How does a small protein grip a surface crowded with negative charge? That was the problem posed by this site on a DUF1149 family protein from Tetragenococcus halophilus, where a beta strand lay beside loops rich in aspartate and glutamate. Carboxylates are comfortable in water, and a partner that covers them has to compensate for the water it displaces.

The target sequence was: MGQKRDYEFERFSLGKLEFVPYPFEEGLTYEASLIPEINEDNENSARLTINFKLSSVENGNCIFYIEDTAYFTINDEFGDFDIKNETVQEMVDVVTKDIVKLVYDISIKAFDQPISLNINAQSFVEQMENN

The starting design, a minibinder of 93 residues, was: MSSFGDRPYVVELRWYLDEPSAELVDAARRELERHGLAPYAQVRLYWSSRRDRPEIRVRVRADSPEELERLKLRVKAVLNRILGPPQGEVFIR

Co-folded model of the target and the binder:
Amino acid sequence: MGQKRDYEFERFSLGKLEFVPYPFEEGLTYEASLIPEINEDNENSARLTINFKLSSVENGNCIFYIEDTAYFTINDEFGDFDIKNETVQEMVDVVTKDIVKLVYDISIKAFDQPISLNINAQSFVEQMENN
Amino acid sequence: MSSFGDRPYVVELRWYLDEPSAELVDAARRELERHGLAPYAQVRLYWSSRRDRPEIRVRVRADSPEELERLKLRVKAVLNRILGPPQGEVFIR
């Protein structure tokens, strides 16, 4: 179990959403970055931003570009943003689930079938470790 | 040797960024680890509600003032190629 009450989710802030309904006949690939930050004026205030880019495999056309941020209150016992920590992975999943929902809800309006991403915090851990 | 949080002598080195960068934080952490400095130095990224100017801060901790000075100089040297010289240096007691 992650540390109970080490954090509370506060809200999302969608910084960027770009959608172009390019076809993707050979599949999709994604790139993502995770940017954890602490508020300079309140060390109990944190945020996690994911910059997420979804592209067609065959030509690299960018279908989605999303910058989504989740804000959290963290307690004094909260450690560092270590992606291997289960609590941090839970917080990453909060943002990841929001991105998956955005992609689904928007793509269903533009394609014959929605884009259902099967990604979670572990997917980002694996992608970041491979880079 | 004490855990990182238990060491009483602390200096915080600061760099201002034009935009937040997890890549720079990760690069800094990897370079510190490569030089055996990871146990003595914590890298974090900060945002400001008042200014649109993110900041990397590195807290260096040591068990004595002499050790702190040596570690501070090593951390500055190791990170110079990635971040340049720090733009701020604050001793925390």

All structures and changes in binding described here were computed, not measured in the lab.

In the starting model, the binder's second strand paired with the target's strand, L45 and W47 making backbone hydrogen bonds to target I38 and, for W47, also E40. Binder R50, R51 and R59 formed salt bridges with an acidic loop comprising target E40, D41 and E43, while binder Q42 and R44 reached a second loop around target G79 and D80. Each new design was made from the best one so far, the baseline, and compared with it.

## Design 1: R44Y

With R44Y, predicted affinity was far lower. The arginine, on the binder's second strand, had rested against target I38 and hydrogen-bonded to the backbone of target G79. With tyrosine, the binder could not be placed reliably. A rigid, neutral ring was probably a poor substitute for a flexible, positive side chain beside an acidic loop.

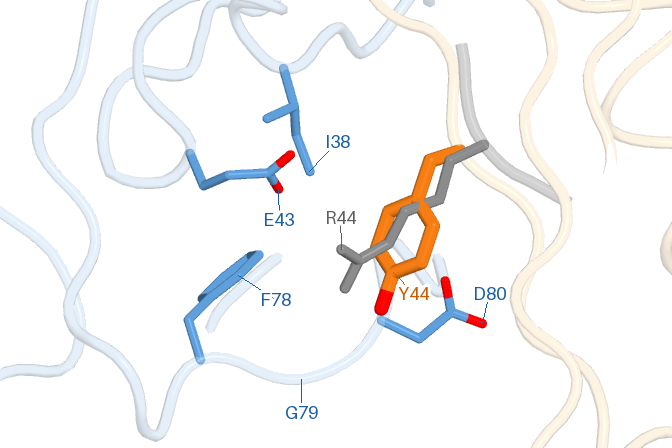
R44Y near target I38, E43 and F78 to D80, with the old side chain in gray, the new one in orange and target residues in blue. Each close-up shows one of several predicted models, with close polar atoms joined by dashes; only those that persist from model to model count as bonds in the text.

## Design 2: R30E/S48N

The pair R30E/S48N left predicted affinity about the same, and was not kept. In the first helix, position 30 gave up a glancing contact with target M128 and N131. In the loop after the second strand, N48 stayed against target E40 and added a hydrogen bond to it, while binder R50 lost its salt bridge to that residue. The changes may have offset each other.

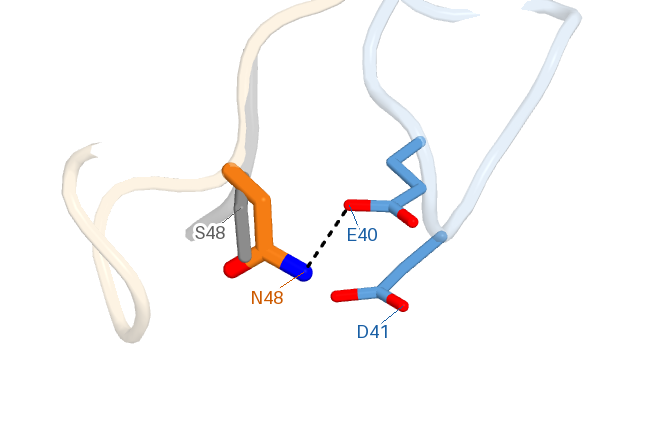
S48N beside target E40 and D41.

## Design 3: W47Q

Predicted affinity fell sharply with W47Q. From the second strand, the tryptophan had spread across target E37, I38, N39, S45, A46, R47 and Y71, and the glutamine version yielded no dependable complex. Glutamine could in principle make the same backbone hydrogen bonds, so the likely loss was the broad ring that supported the strand pairing.

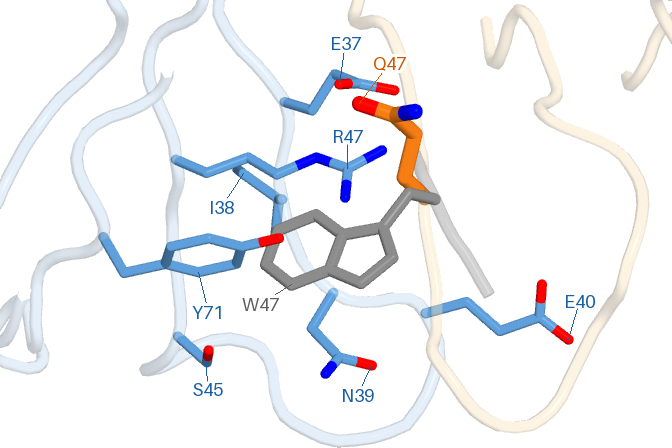
W47Q laid onto the earlier design's pose, with target E37 to E40, S45, R47 and Y71.

## Design 4: R30L/R57F

Combining R30L/R57F gave lower predicted affinity. Both arginines had only grazed the target, R30 from the first helix at target M128 and N131, and R57 from the third strand at target E40. Afterwards, the binder's position was uncertain. Removing two positive charges near an acidic surface may have mattered, but neither mutation could be blamed alone.

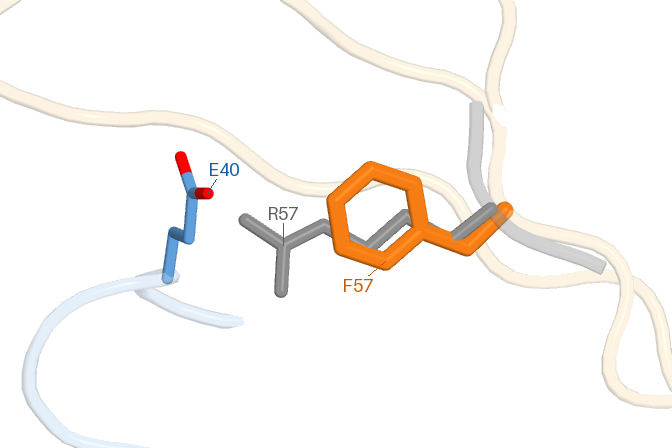
R57F next to target E40.

## Design 5: Y46A

The mutation Y46A made predicted affinity much lower. This second-strand tyrosine had lain against target I38, E40 and E43, with a hydrogen bond to the last, and no trustworthy arrangement emerged without it. A methyl group presumably could replace neither the ring's packing nor the hydroxyl's bonding.

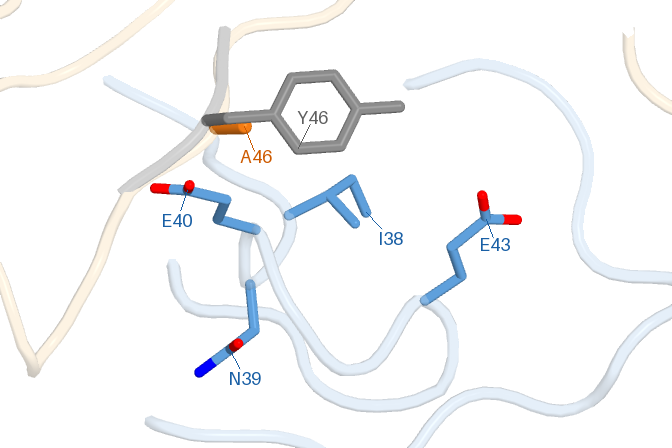
Y46A with target I38, N39, E40 and E43.

## Design 6: R44I

For R44I, predicted affinity came out far below the baseline. Where arginine had touched target I38 and bonded to the backbone of target G79, isoleucine left the binding mode unresolved. Together with the tyrosine result, this suggested that nonpolar bulk was not enough here, and that reach and a charged tip mattered.

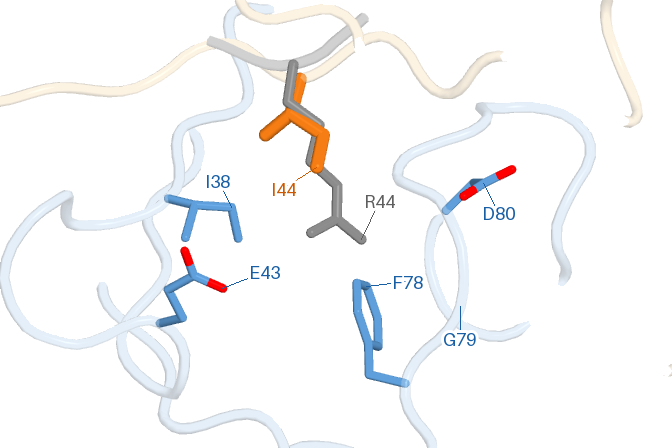
R44I among target I38, E43, F78, G79 and D80.

## Design 7: S49D

With S49D, predicted affinity was higher, and this design became the baseline. The serine, in the loop after the second strand, had scarcely reached target N39, whereas aspartate formed a hydrogen bond with it. Adding an acid against an acidic target may seem odd, but its immediate partner was a neutral amide, which can donate a hydrogen bond to a carboxylate. That local match probably explained the gain.

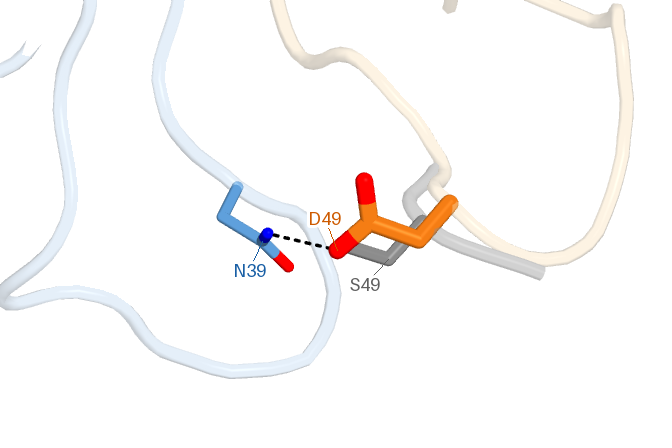
S49D beside target N39.

## Design 8: S48D

One position earlier, S48D lowered predicted affinity greatly. In the new baseline, serine had both touched target E40 and hydrogen-bonded to it. Aspartate kept the contact but lost the bond and put negative charge close to target E40 and D41. Binder R57 came to rest on target E40, while binder R50 lost its salt bridge there. Since that bridge had also vanished in design 2 at no evident cost, repulsion was the likelier cause.

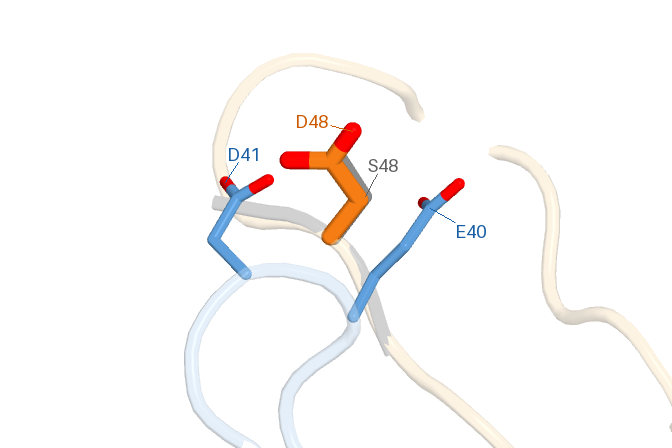
S48D with target E40 and D41.

## Design 9: R57N

Predicted affinity was far lower with R57N. In the baseline carrying S49D, this third-strand arginine had formed a salt bridge with target E40. With asparagine, shorter and uncharged, the complex could not be modelled with confidence, plausibly because that attraction was gone.

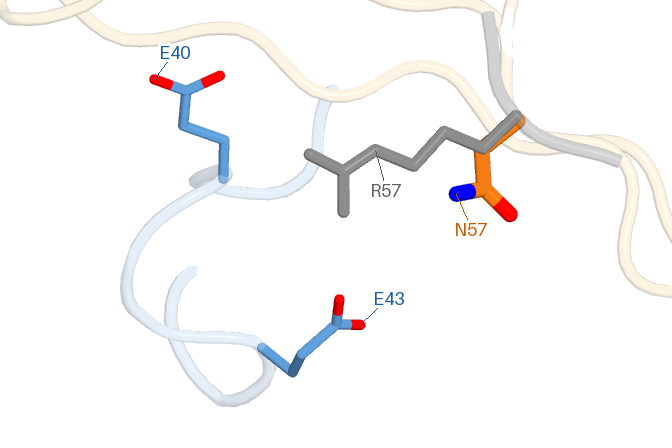
R57N laid onto the earlier design's pose, near target E40 and E43.

## Design 10: G5F/E55Q

Together, G5F/E55Q raised predicted affinity, and both mutations joined the baseline. Glycine 5, in the binder's opening loop, had made no lasting contact, but phenylalanine leaned on target E77. On the third strand, glutamine replaced a like-charge approach to target E40 with a hydrogen bond.

Contacts also shifted around target D80, which gained packing from binder R29 and a backbone hydrogen bond from V43, but lost Q42's packing and a salt bridge from R44. Binder E12 came close to the like-charged target E43. Neither mutation was tested alone, so the credit could not be divided.

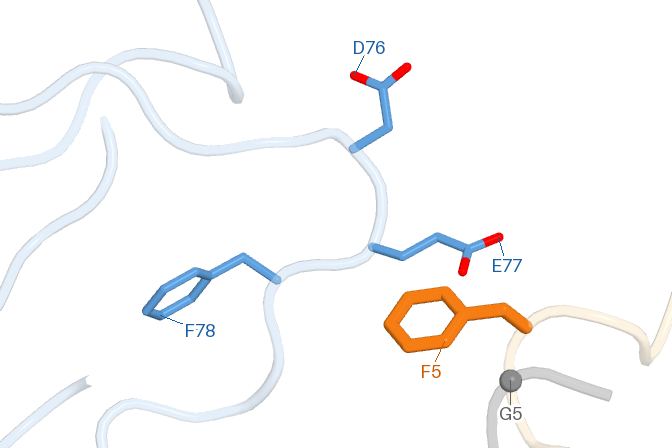
G5F alongside target D76, E77 and F78.

## Design 11: R57I

R57I brought a steep drop in predicted affinity. The salt bridge to target E40 disappeared, isoleucine found no stable contact in its place, and binder V43 lost its backbone hydrogen bond to target D80. A nonpolar residue had now fared much like a neutral polar one, pointing to a need for arginine's charge or length.

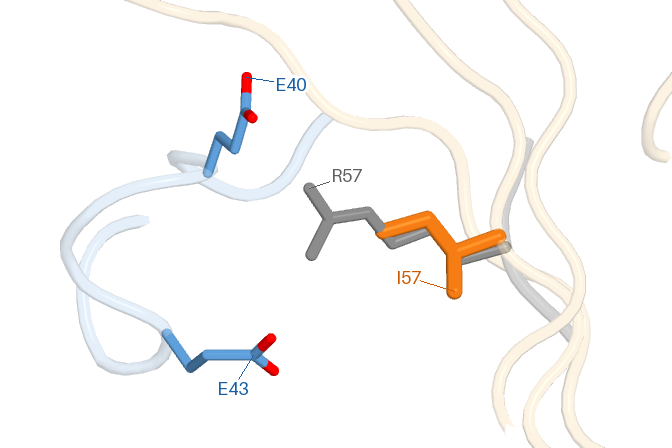
R57I with target E40 and E43.

## Design 12: R44K/Q55E

Predicted affinity hardly moved with R44K/Q55E, so the baseline stood. Arginine 44 had hydrogen-bonded to the backbone of target F78 and G79; lysine kept the first bond and lay against G79. Glutamate 55 again put like charge near target E40 in place of a hydrogen bond, and binder Q42 regained contact with target D80. Lysine thus seemed an adequate stand-in, and Q55 perhaps dispensable, although opposing effects could have cancelled.

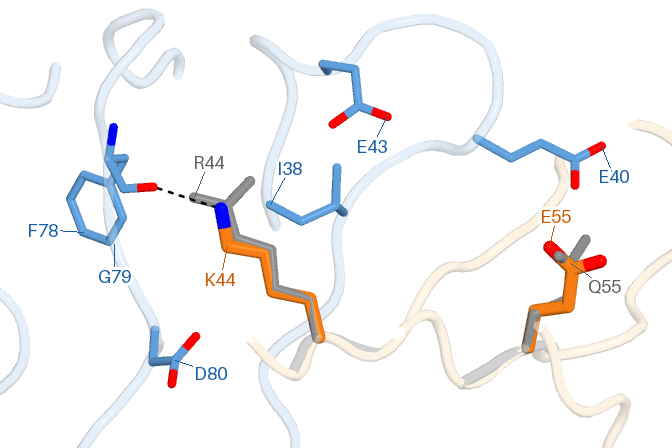
R44K/Q55E with target I38, E40, E43 and F78 to D80.

## Design 13: Q42M

Q42M gave higher predicted affinity and was carried forward. On the second strand, glutamine had only brushed target F78, G79 and D80. Methionine settled against target G79 and D80, and binder R44 gained packing on target D80 and F81. A flexible, nonpolar chain may have fitted the surface exposed by the target's glycine while costing less to remove from water than an amide.

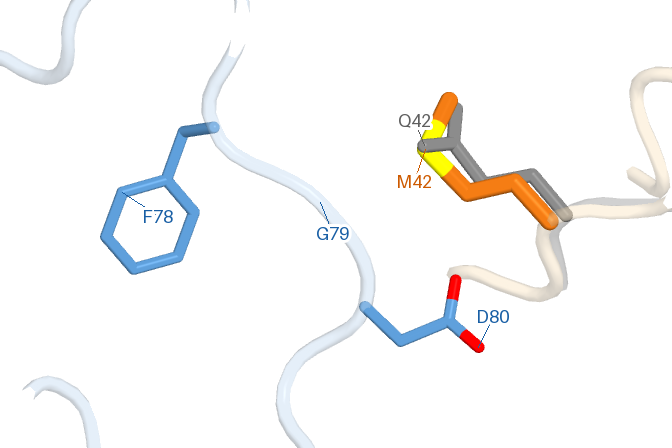
Q42M next to target F78, G79 and D80.

## Design 14: I92L

After I92L, predicted affinity was essentially unchanged. Neither side chain, in the loop at the binder's C terminus, made steady contact with the target, and the baseline kept its isoleucine.

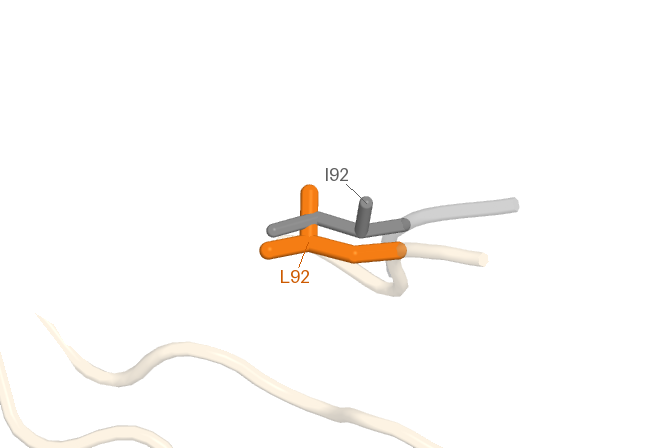
I92L, with no target residue close enough to draw.

## Design 15: M1H

M1H made no appreciable difference to predicted affinity and was set aside. The binder's first residue did not engage the target consistently as either methionine or histidine, so the new ring apparently had nothing to act on.

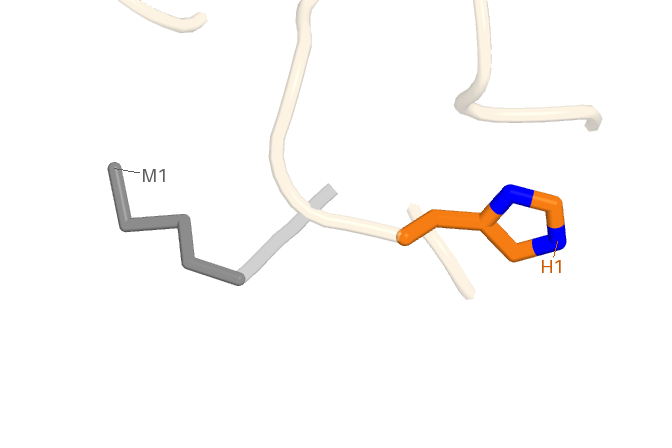
M1H, with the old binder laid onto the new pose and no target residue near enough to show.

## Design 16: F91Q

With F91Q, predicted affinity stayed about level. Trading an aromatic ring for an amide was a considerable chemical change, but this fourth-strand position lay outside the interface before and after. The mutation was not retained.

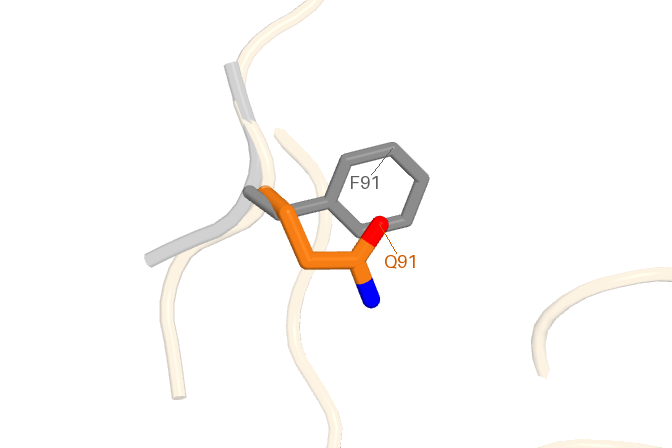
F91Q, with no target residue within drawing range.

## Design 17: R53Q

The R53Q design roughly matched the baseline in predicted affinity and did not replace it. Neither residue at this loop position had a regular partner on the target. Positive charge therefore seemed to count where it met the target, more than as a contribution to the binder's overall charge.

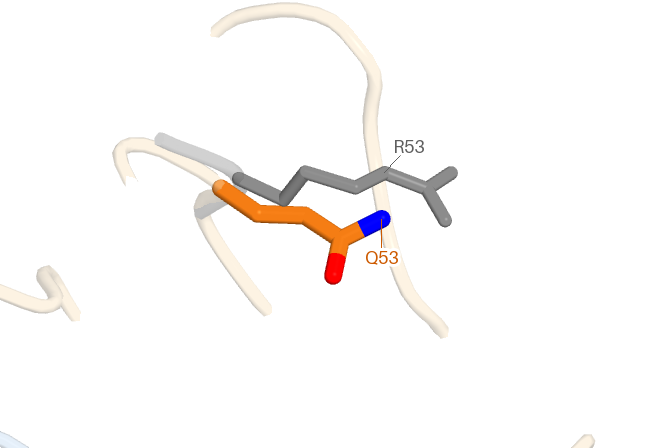
R53Q, with no target residue close enough to appear.

## Design 18: R57D

R57D sent predicted affinity much lower. The salt bridge with target E40 gave way to an aspartate near the like-charged target E43. Binder R44 also shifted, gaining a hydrogen bond to the backbone of target G79 but losing a salt bridge with target E43 and its packing on target D80 and F81. Reversing the charge probably added repulsion to the loss already seen with asparagine and isoleucine.

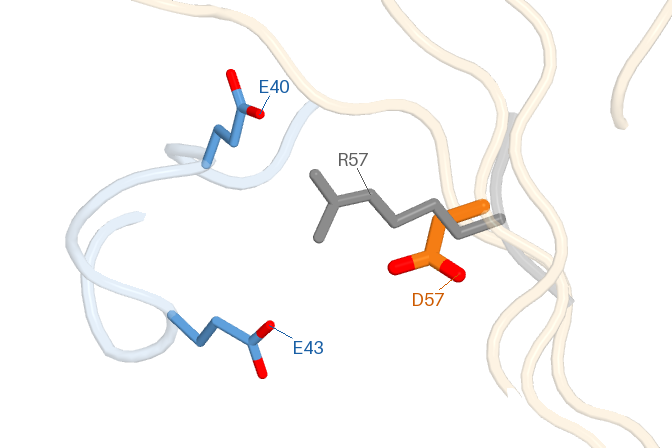
R57D near target E40 and E43.

## Design 19: A22I/Y46M

Predicted affinity was lower for A22I/Y46M, and the baseline was retained. In the first helix, position 22 moved its contact from target I35 to P36. Methionine 46 still touched target I38 and E40 but lacked tyrosine's packing and hydrogen bond with target E43. Binder R29 and R44 also lost packing on target D80, and R44 on target F81. The missing tyrosine was a reasonable suspect, given Y46A, but the bulkier helix residue could have contributed.

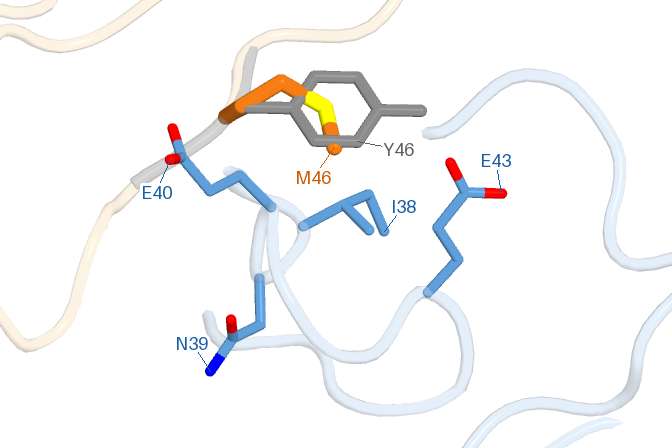
Y46M beside target I38, N39, E40 and E43.

## The final design and its lessons

The best design overall was design 13, which carried G5F/Q42M/S49D/E55Q. Its predicted affinity was far higher than that of the start, and its interface was modelled with confidence.

Its sequence was: MSSFFDRPYVVELRWYLDEPSAELVDAARRELERHGLAPYAMVRLYWSDRRDRPQIRVRVRADSPEELERLKLRVKAVLNRILGPPQGEVFIR

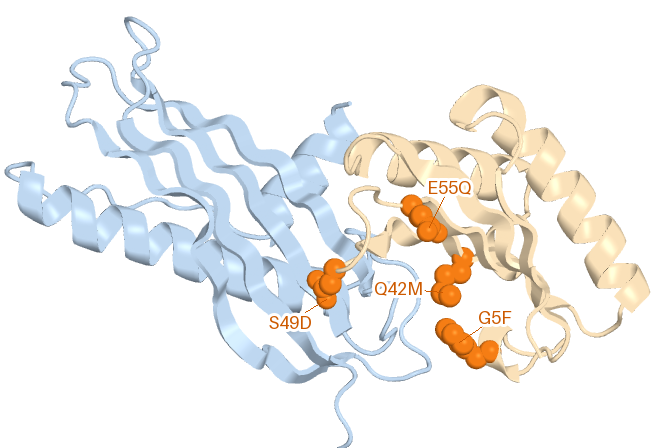
The whole final complex, with the target in pale blue, the binder in pale orange and side chains that differ from the start as orange spheres.

What did this target want from a binder? The predictions favored a strand paired with the target's backbone at I38 and E40, supported by large aromatic side chains: binder W47 for broad packing, and Y46 for packing and a hydrogen bond to target E43. Around that core they favored long, positive side chains, with arginine or possibly lysine at binder position 44, and arginine at 57 facing target E40. Binder R50, R51 and R59 also bridged to the acidic loop, though none was mutated.

At the edges, the predictions rewarded local matches: binder D49 to accept a hydrogen bond from target N39, and M42 to lie against target G79 and D80. Binder F5 and Q55 helped when introduced as a pair, whereas mutations away from the interface changed little.

The predictions argued against shrinking the central aromatics, putting uncharged residues at binder positions 44 or 57, and placing an acid at 48 or 57. Binder positions 48 and 49 made the point most clearly: aspartate raised predicted affinity when it faced an amide, and sharply lowered it one residue away, where it faced two carboxylates.